Scientist: The target is the bacterial UPF0235 protein azo3464.

Target sequence: MADWVREAADGSLTLTLHIQPGARQTGFAGLHGEAMKIRLAAPPVDGKANAALCAFLADFCEVPKSAVTLVSGETSRAKRVRVETKTPGLAGRLRALG

Starting binder: SPVEIAIRLIEEVIKRSPRPSTRTKRRILEEGAEREGLPDDPEVRRVVLIYLSVSTSKGVSRREFLENALRMMPGNPAVREAYRQ

Here is the predicted structure of the unmutated complex.
Amino acid sequence: MADWVREAADGSLTLTLHIQPGARQTGFAGLHGEAMKIRLAAPPVDGKANAALCAFLADFCEVPKSAVTLVSGETSRAKRVRVETKTPGLAGRLRALG
Amino acid sequence: SPVEIAIRLIEEVIKRSPRPSTRTKRRILEEGAEREGLPDDPEVRRVVLIYLSVSTSKGVSRREFLENALRMMPGNPAVREAYRQ
Repeated sequence: MADWVREAADGSLTLTLHIQPGARQTGFAGLHGEAMKIRLAAPPVDGKANAALCAFLADFCEVPKSAVTLVSGETSRAKRVRVETKTPGLAGRLRALG
Repeated sequence: SPVEIAIRLIEEVIKRSPRPSTRTKRRILEEGAEREGLPDDPEVRRVVLIYLSVSTSKGVSRREFLENALRMMPGNPAVREAYRQ
């Protein structure tokens, strides 16, 4: 069972992602191995793609952008992102995607 | 079908102006599902979440939503029929 969503004791989530920039439309694209694939409508410039990813996740998770932190993979398609949240059920909502 | 009804609710949200935030879209769809008596159905939940996931600052078209839905739910008859239309 691939579990791209990991819950920490403090309620934060860590997401394991595979990123495909240069797409027409941003969105989740289903499981890719142990990761959730996200297509990004952003240029393949690391700073802009990373900013677009964090903005997308903040919007989907309904948290401020400051609550979304790139933990690893700044220059890699394989990324891990932390989401600080107090929203009950968010992990389950994310897991329903994949 | 429940998924067909959910797609119609989504289509109504897509047509709204100004474009609502993701939080507002979720609440509108939850209210619509309750009004329609939609069951707590995994496929209904998934198609709604797929729609919410394709949010952009410019919004999402019906075609763009359905392309994503078909990619993630390829065997669903309501999604296939909506995409064909």

All structures and outcomes here are computed predictions, with nothing measured in a lab.

The first mutant has aspartate in place of the binder's Leu52, a helix 3 residue that grazes the target's Phe60. Would it be worth keeping?

Colleague: No, predicted binding declines, and there is no reliable bound arrangement. A charge is probably costly beside an aromatic ring, where it could lose water without finding a partner.

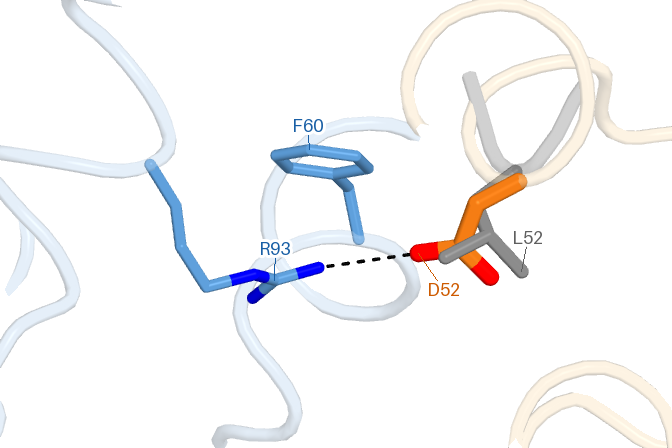
Aspartate in place of Leu52 near Phe60 and Arg93, with the old side chain gray, the new one orange and target residues blue. The close-ups each come from a single predicted structure, whose polar contacts are dashed; the text follows the consensus of the predictions, so the two can differ.

Scientist: Ser53, also in helix 3, rests against the target's Phe28 and Phe60. Would tryptophan in its place outcompete the incumbent, our best design so far?

Colleague: No, it is predicted to lose badly, with no convincing placement on the target. Aromatic neighbors can suit tryptophan, but a space that fits serine probably cannot hold it.

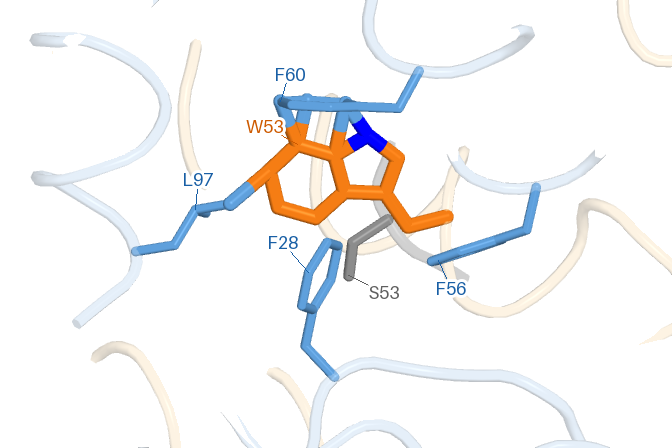
Tryptophan in place of Ser53, with the target's Phe28, Phe56, Phe60 and Leu97.

Scientist: The backbone of Val54 in helix 3 hydrogen-bonds to the target's Gln25. How does serine in place of Val54 change binding?

Colleague: It erodes predicted binding. The bond disappears and the serine only brushes the target's Thr26, although the binder's Glu64 now leans on Gln25. Serine has the same backbone atoms, so valine's side chain may help position them.

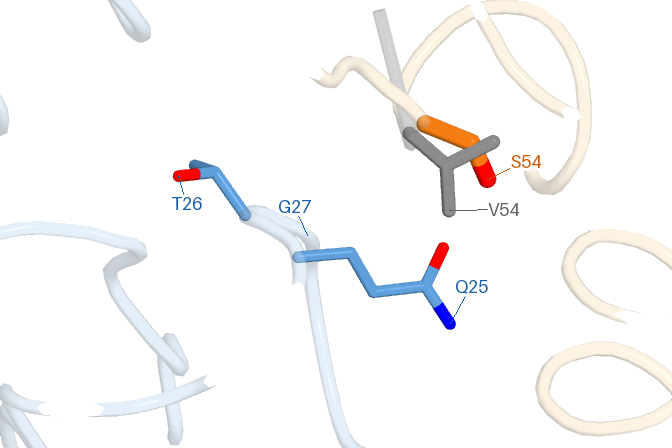
Serine in place of Val54, with the target's Gln25, Thr26 and Gly27.

Scientist: Asn68 in helix 4 just reaches the target's Phe28. With threonine in place of Asn68, does the binder hold on more or less avidly?

Colleague: Much more avidly, the predictions suggest, so this becomes the incumbent. Threonine touches Phe28 just as lightly, but the binder's Ser53 gains a hydrogen bond to the Phe28 backbone, and its Met72 now meets the target's Gly30. The smaller, less polar side chain may let its neighbors settle against that strand.

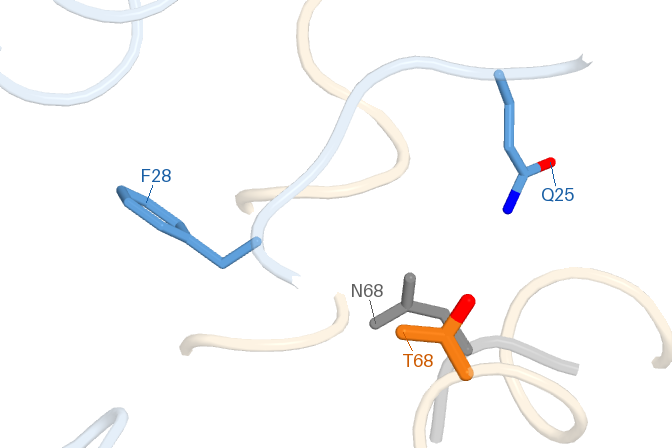
Threonine in place of Asn68, with the target's Gln25 and Phe28.

Scientist: Thr22 in helix 2 hydrogen-bonds to the target's Asp59. I'm curious whether asparagine in its place gives a firmer hold than the new incumbent has.

Colleague: No, the predicted hold is far weaker. Asparagine hardly reaches Asp59, and the binder's Thr56 loses its contact there too. Both side chains can donate hydrogen bonds, but the amide presumably has the wrong geometry here.

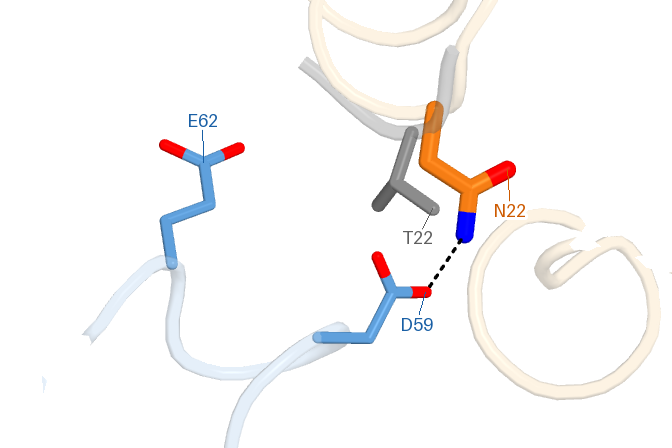
Asparagine in place of Thr22, with the target's Asp59 and Glu62.

Scientist: That Thr56, in helix 3, lies against the target's Phe56 and Asp59. Does serine in place of Thr56 improve binding?

Colleague: Yes, predicted binding rises sharply, and the incumbent now carries both Thr68 and Ser56. Serine keeps the Phe56 contact and hydrogen-bonds to Asp59, while the binder's Leu49 gains contact with the target's Phe60. Shedding a methyl group probably frees the hydroxyl to turn toward the carboxylate and lets the helix sit closer.

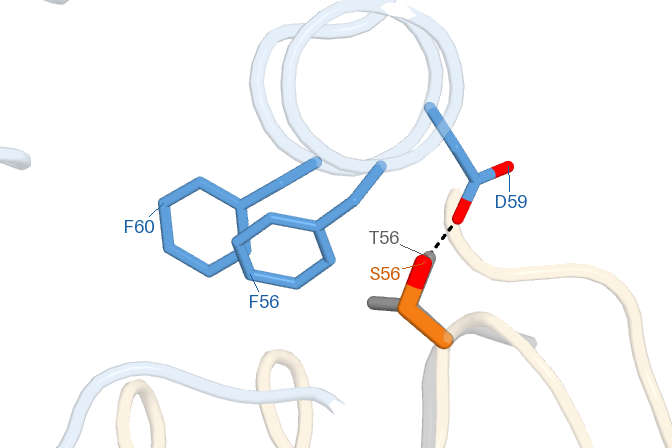
Serine in place of Thr56, with the target's Phe56, Asp59 and Phe60.

Scientist: Met72 in helix 4 covers the target's Phe28, Ala29, Gly30 and Leu97. Would valine in its place be worth adopting?

Colleague: No, predicted binding falls steeply. Valine makes no lasting contact and the binder shifts. Its Thr22 engages Asp59 more, but Ser53 loses Phe60 and the bond to Phe28, and Ser56 leaves Phe56. Valine is hydrophobic too, so what is missing is probably methionine's flexible reach.

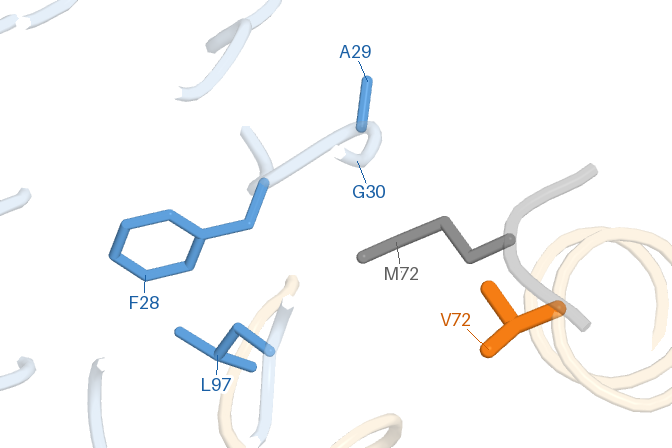
Valine in place of Met72, with the target's Phe28, Ala29, Gly30 and Leu97.

Scientist: In the incumbent, Ser53 bonds to the target's Phe28 backbone while touching Phe28 and Phe60. Would a mutant with alanine in place of Ser53 outcompete it?

Colleague: No, it is expected to lose heavily, and its position on the target is uncertain. Alanine removes only the hydroxyl, which suggests that this group matters and smallness alone is insufficient.

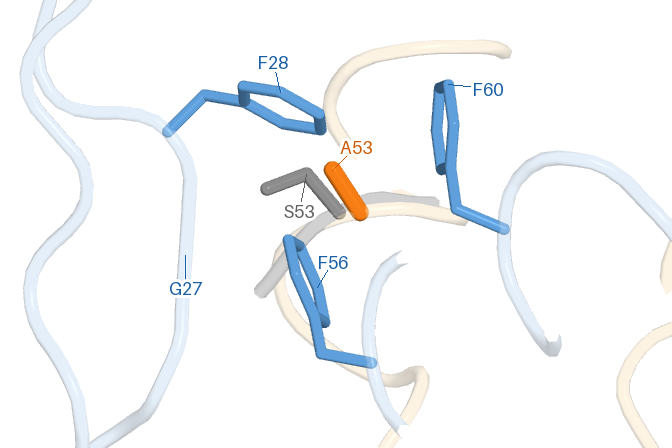
Alanine in place of Ser53, with the target's Gly27, Phe28, Phe56 and Phe60.

Scientist: And how does isoleucine in place of Ser53, against those same two rings, change binding?

Colleague: It severely erodes predicted binding, leaving no trustworthy complex. Isoleucine cannot replace the hydroxyl's bond, and its branched bulk probably crowds the rings.

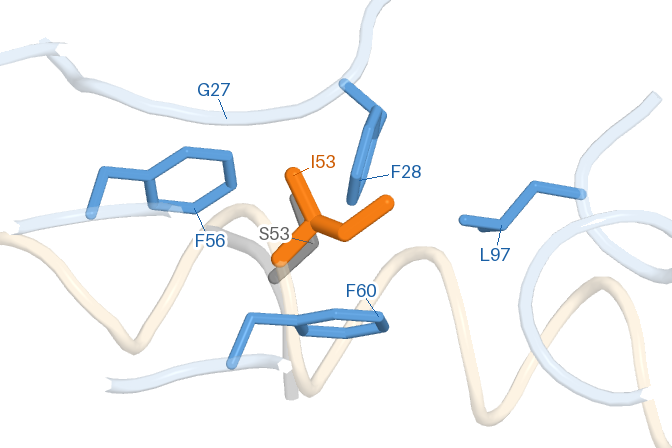
Isoleucine in place of Ser53, overlaid on the incumbent's pose, with the target's Phe28, Phe56, Phe60 and Leu97.

Scientist: Arg46 in helix 3 hydrogen-bonds to the backbone of the target's Ala96. Is binding more or less avid with glutamine in place of Arg46?

Colleague: Far less avid, by prediction, with no dependable docking. Glutamine is shorter and neutral, so it may fail to reach that backbone. Ala96 also lies near the end of a target helix, where exposed carbonyls tend to welcome a positive charge.

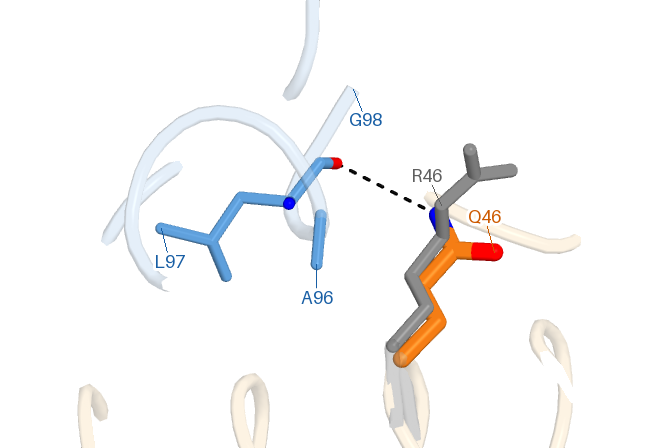
Glutamine in place of Arg46, with the target's Ala96, Leu97 and Gly98.

Scientist: Its neighbor Arg45 only skims the target's Ala96. Does lysine in place of Arg45 leave the target more firmly bound?

Colleague: No, about as firmly in the predictions, so the incumbent stays. Lysine has no persistent target contact, but it keeps the charge, and there was apparently little to lose.

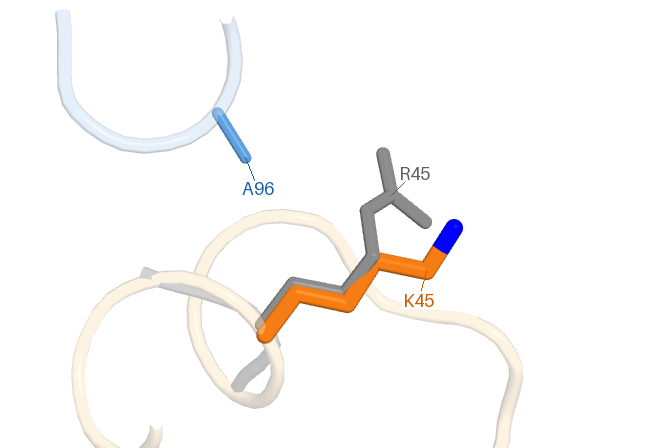
Lysine in place of Arg45, with the target's Ala96.

Scientist: Glu64 in helix 4 lightly touches the target's Arg24 and Gln25. Does asparagine in its place bind better?

Colleague: No, it is predicted to bind much worse. Asparagine actually sits against Gln25, so the contacts don't explain the loss. Perhaps glutamate's negative charge helps near Arg24.

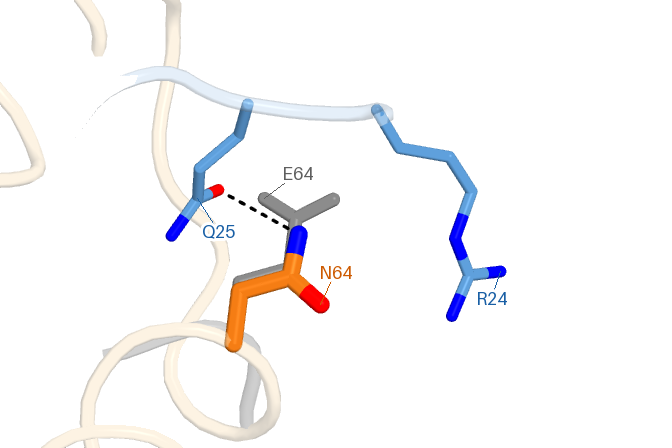
Asparagine in place of Glu64, with the target's Arg24 and Gln25.

Scientist: Glu67, on the same helix, also grazes the target's Arg24. Would glutamine in place of Glu67 be worth keeping?

Colleague: Not especially. Predicted binding hardly changes, and the incumbent stands. Glutamine makes no consistent contact, so this charge and its faint touch seem dispensable.

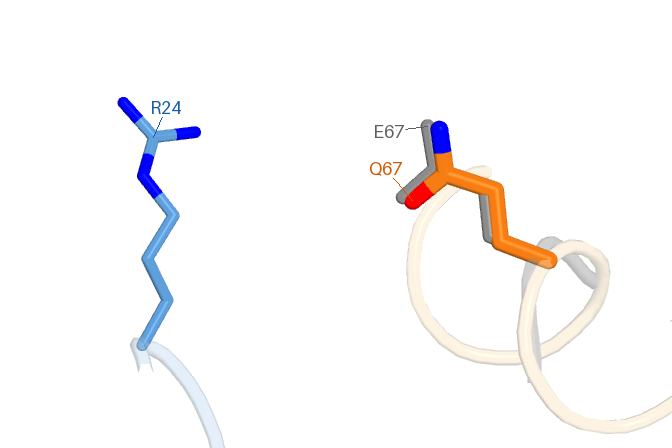
Glutamine in place of Glu67, with the target's Arg24.

Scientist: Arg26 in helix 2 forms a salt bridge with the target's Glu62, but also sits near the target's positive Arg93. Would alanine in its place outcompete the incumbent?

Colleague: No, it is predicted to lose by a wide margin. Alanine has no stable contact. The binder's Arg23 stops packing against Glu62 and Leu49 leaves Phe60, although Glu64 settles onto Gln25. The salt bridge seems to be worth more than any relief from repulsion.

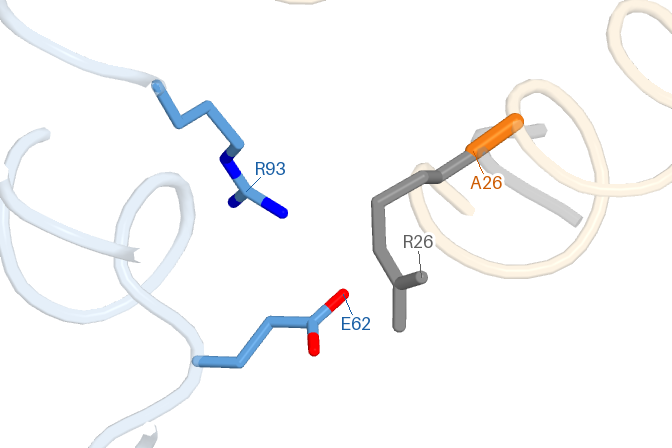
Alanine in place of Arg26, with the target's Glu62 and Arg93.

Scientist: What does leucine in place of Arg26 do, putting more bulk than alanine between the same charged residues?

Colleague: It sharply erodes predicted binding. Leucine finds no lasting partner, the binder's Arg23 loses its packing and salt bridge with Glu62, and Thr22 loses its bond to Asp59. Together, the two mutants suggest that Arg26's long, charged side chain holds helix 2 against this acidic patch.

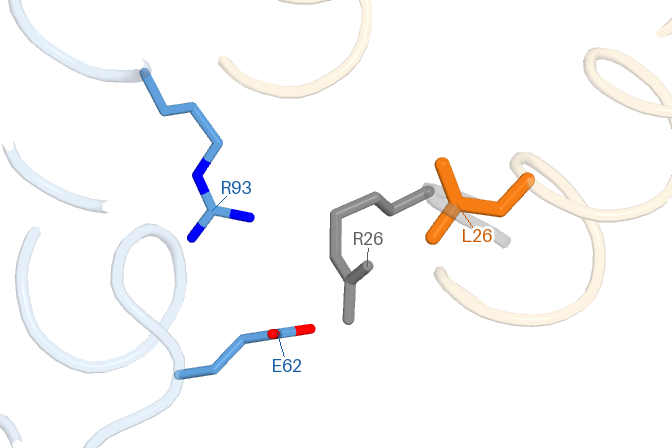
Leucine in place of Arg26, with the target's Glu62 and Arg93.

Scientist: Ser53 has that hydrogen bond to the target's Phe28 backbone. Is binding more or less avid with another polar residue, asparagine, in its place?

Colleague: Much less avid, as modelled, and no clear binding position emerges. The amide is probably too large, or wrongly angled, to stand in for the hydroxyl.

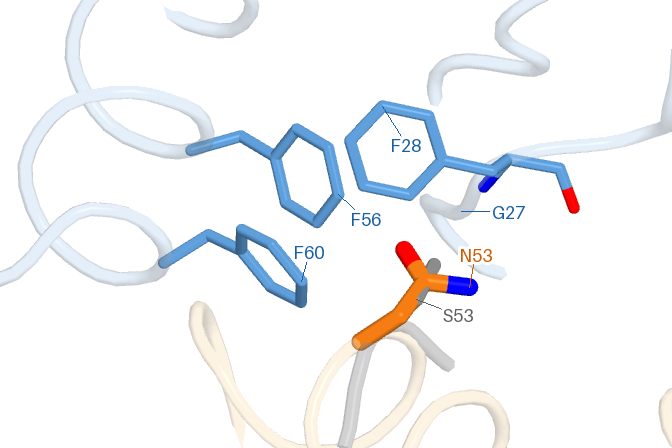
Asparagine in place of Ser53, with the target's Gly27, Phe28, Phe56 and Phe60.

Scientist: Ser56 touches the target's Phe56 and hydrogen-bonds to Asp59. Does methionine in place of Ser56 give a firmer hold?

Colleague: No, a far weaker one is predicted. Methionine lies against Phe56, Asp59 and Phe60, but the hydrogen bond is gone. The binder's Thr22 also loses its bond to Asp59, and Arg23 its packing on Glu62. The extra bulk may push helix 2 away, which fits serine also beating threonine here.

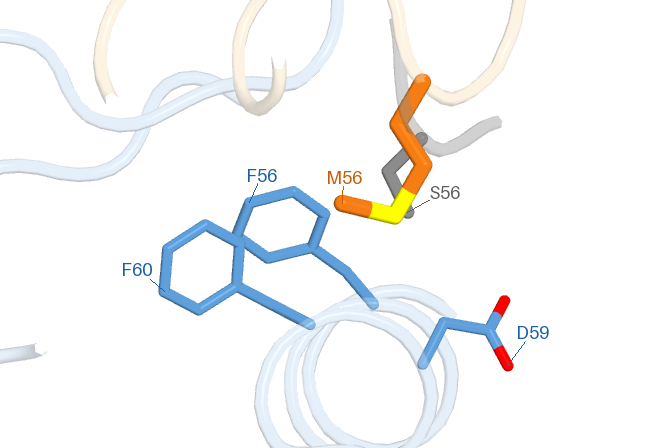
Methionine in place of Ser56, with the target's Phe56, Asp59 and Phe60.

Scientist: Does glutamate in place of Ser53, against the target's Phe28 and Phe60, improve binding?

Colleague: No, predicted binding drops steeply, with no credible bound structure. Glutamate would probably force both bulk and an unpaired charge between the rings.

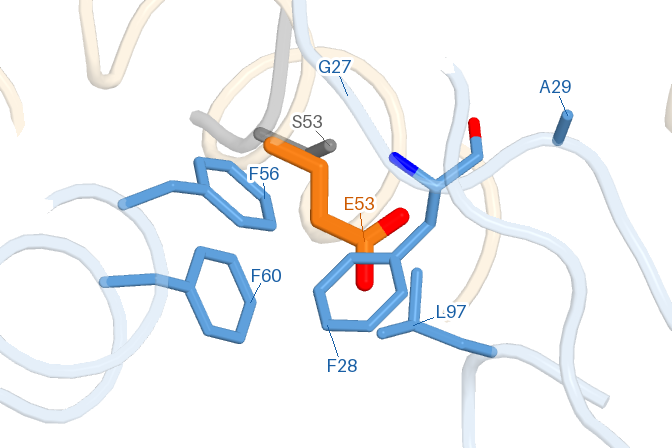
Glutamate in place of Ser53, overlaid on the incumbent's pose, with the target's Phe28, Phe56, Phe60 and Leu97.

Scientist: Which design comes out best overall?

Colleague: The one with threonine in place of Asn68 and serine in place of Thr56. It is predicted to bind far better than the starting design, with a confidently modelled interface.

Its sequence is: SPVEIAIRLIEEVIKRSPRPSTRTKRRILEEGAEREGLPDDPEVRRVVLIYLSVSSSKGVSRREFLETALRMMPGNPAVREAYRQ

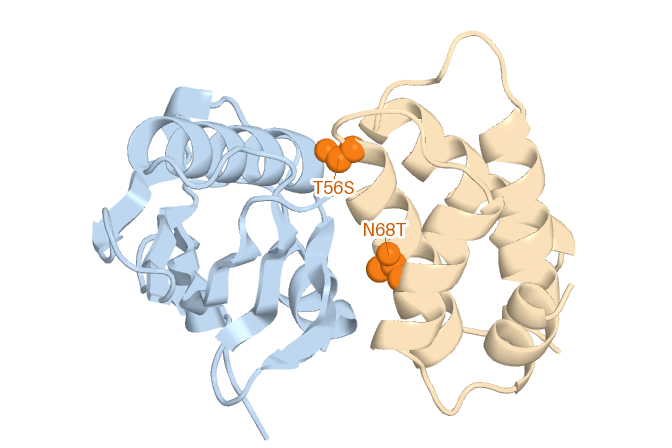
The final complex, with the target pale blue, the binder pale orange and the side chains that differ from the start as orange spheres.

Scientist: So what does this target want from a binder?

Colleague: The predictions favor hydrophobic cover for the target's Phe28, Phe60 and Leu97, supplied by the binder's Leu49, Leu52 and long Met72. Among these they favor small hydroxyl side chains, with Ser53 bonding to the target's Phe28 backbone and Ser56 to its Asp59. Every replacement tried for Ser53 fares far worse. Threonine is preferred to asparagine at binder position 68, seemingly through its effect on neighbors.

Around that center, they favor Thr22 facing the target's Asp59, Arg23 and Arg26 pairing with its Glu62, Arg46 reaching its Ala96 backbone, and Val54 and Glu64 staying beside its Gln25. The binder's positions 45 and 67 tolerate the conservative mutations tried.

They disfavor bulk at binder positions 53 and 56, negative charge against the target's phenylalanines, and shorter side chains at 26, 46 and 72. Near these rings, a well-placed hydroxyl appears to count for more than a larger contact surface.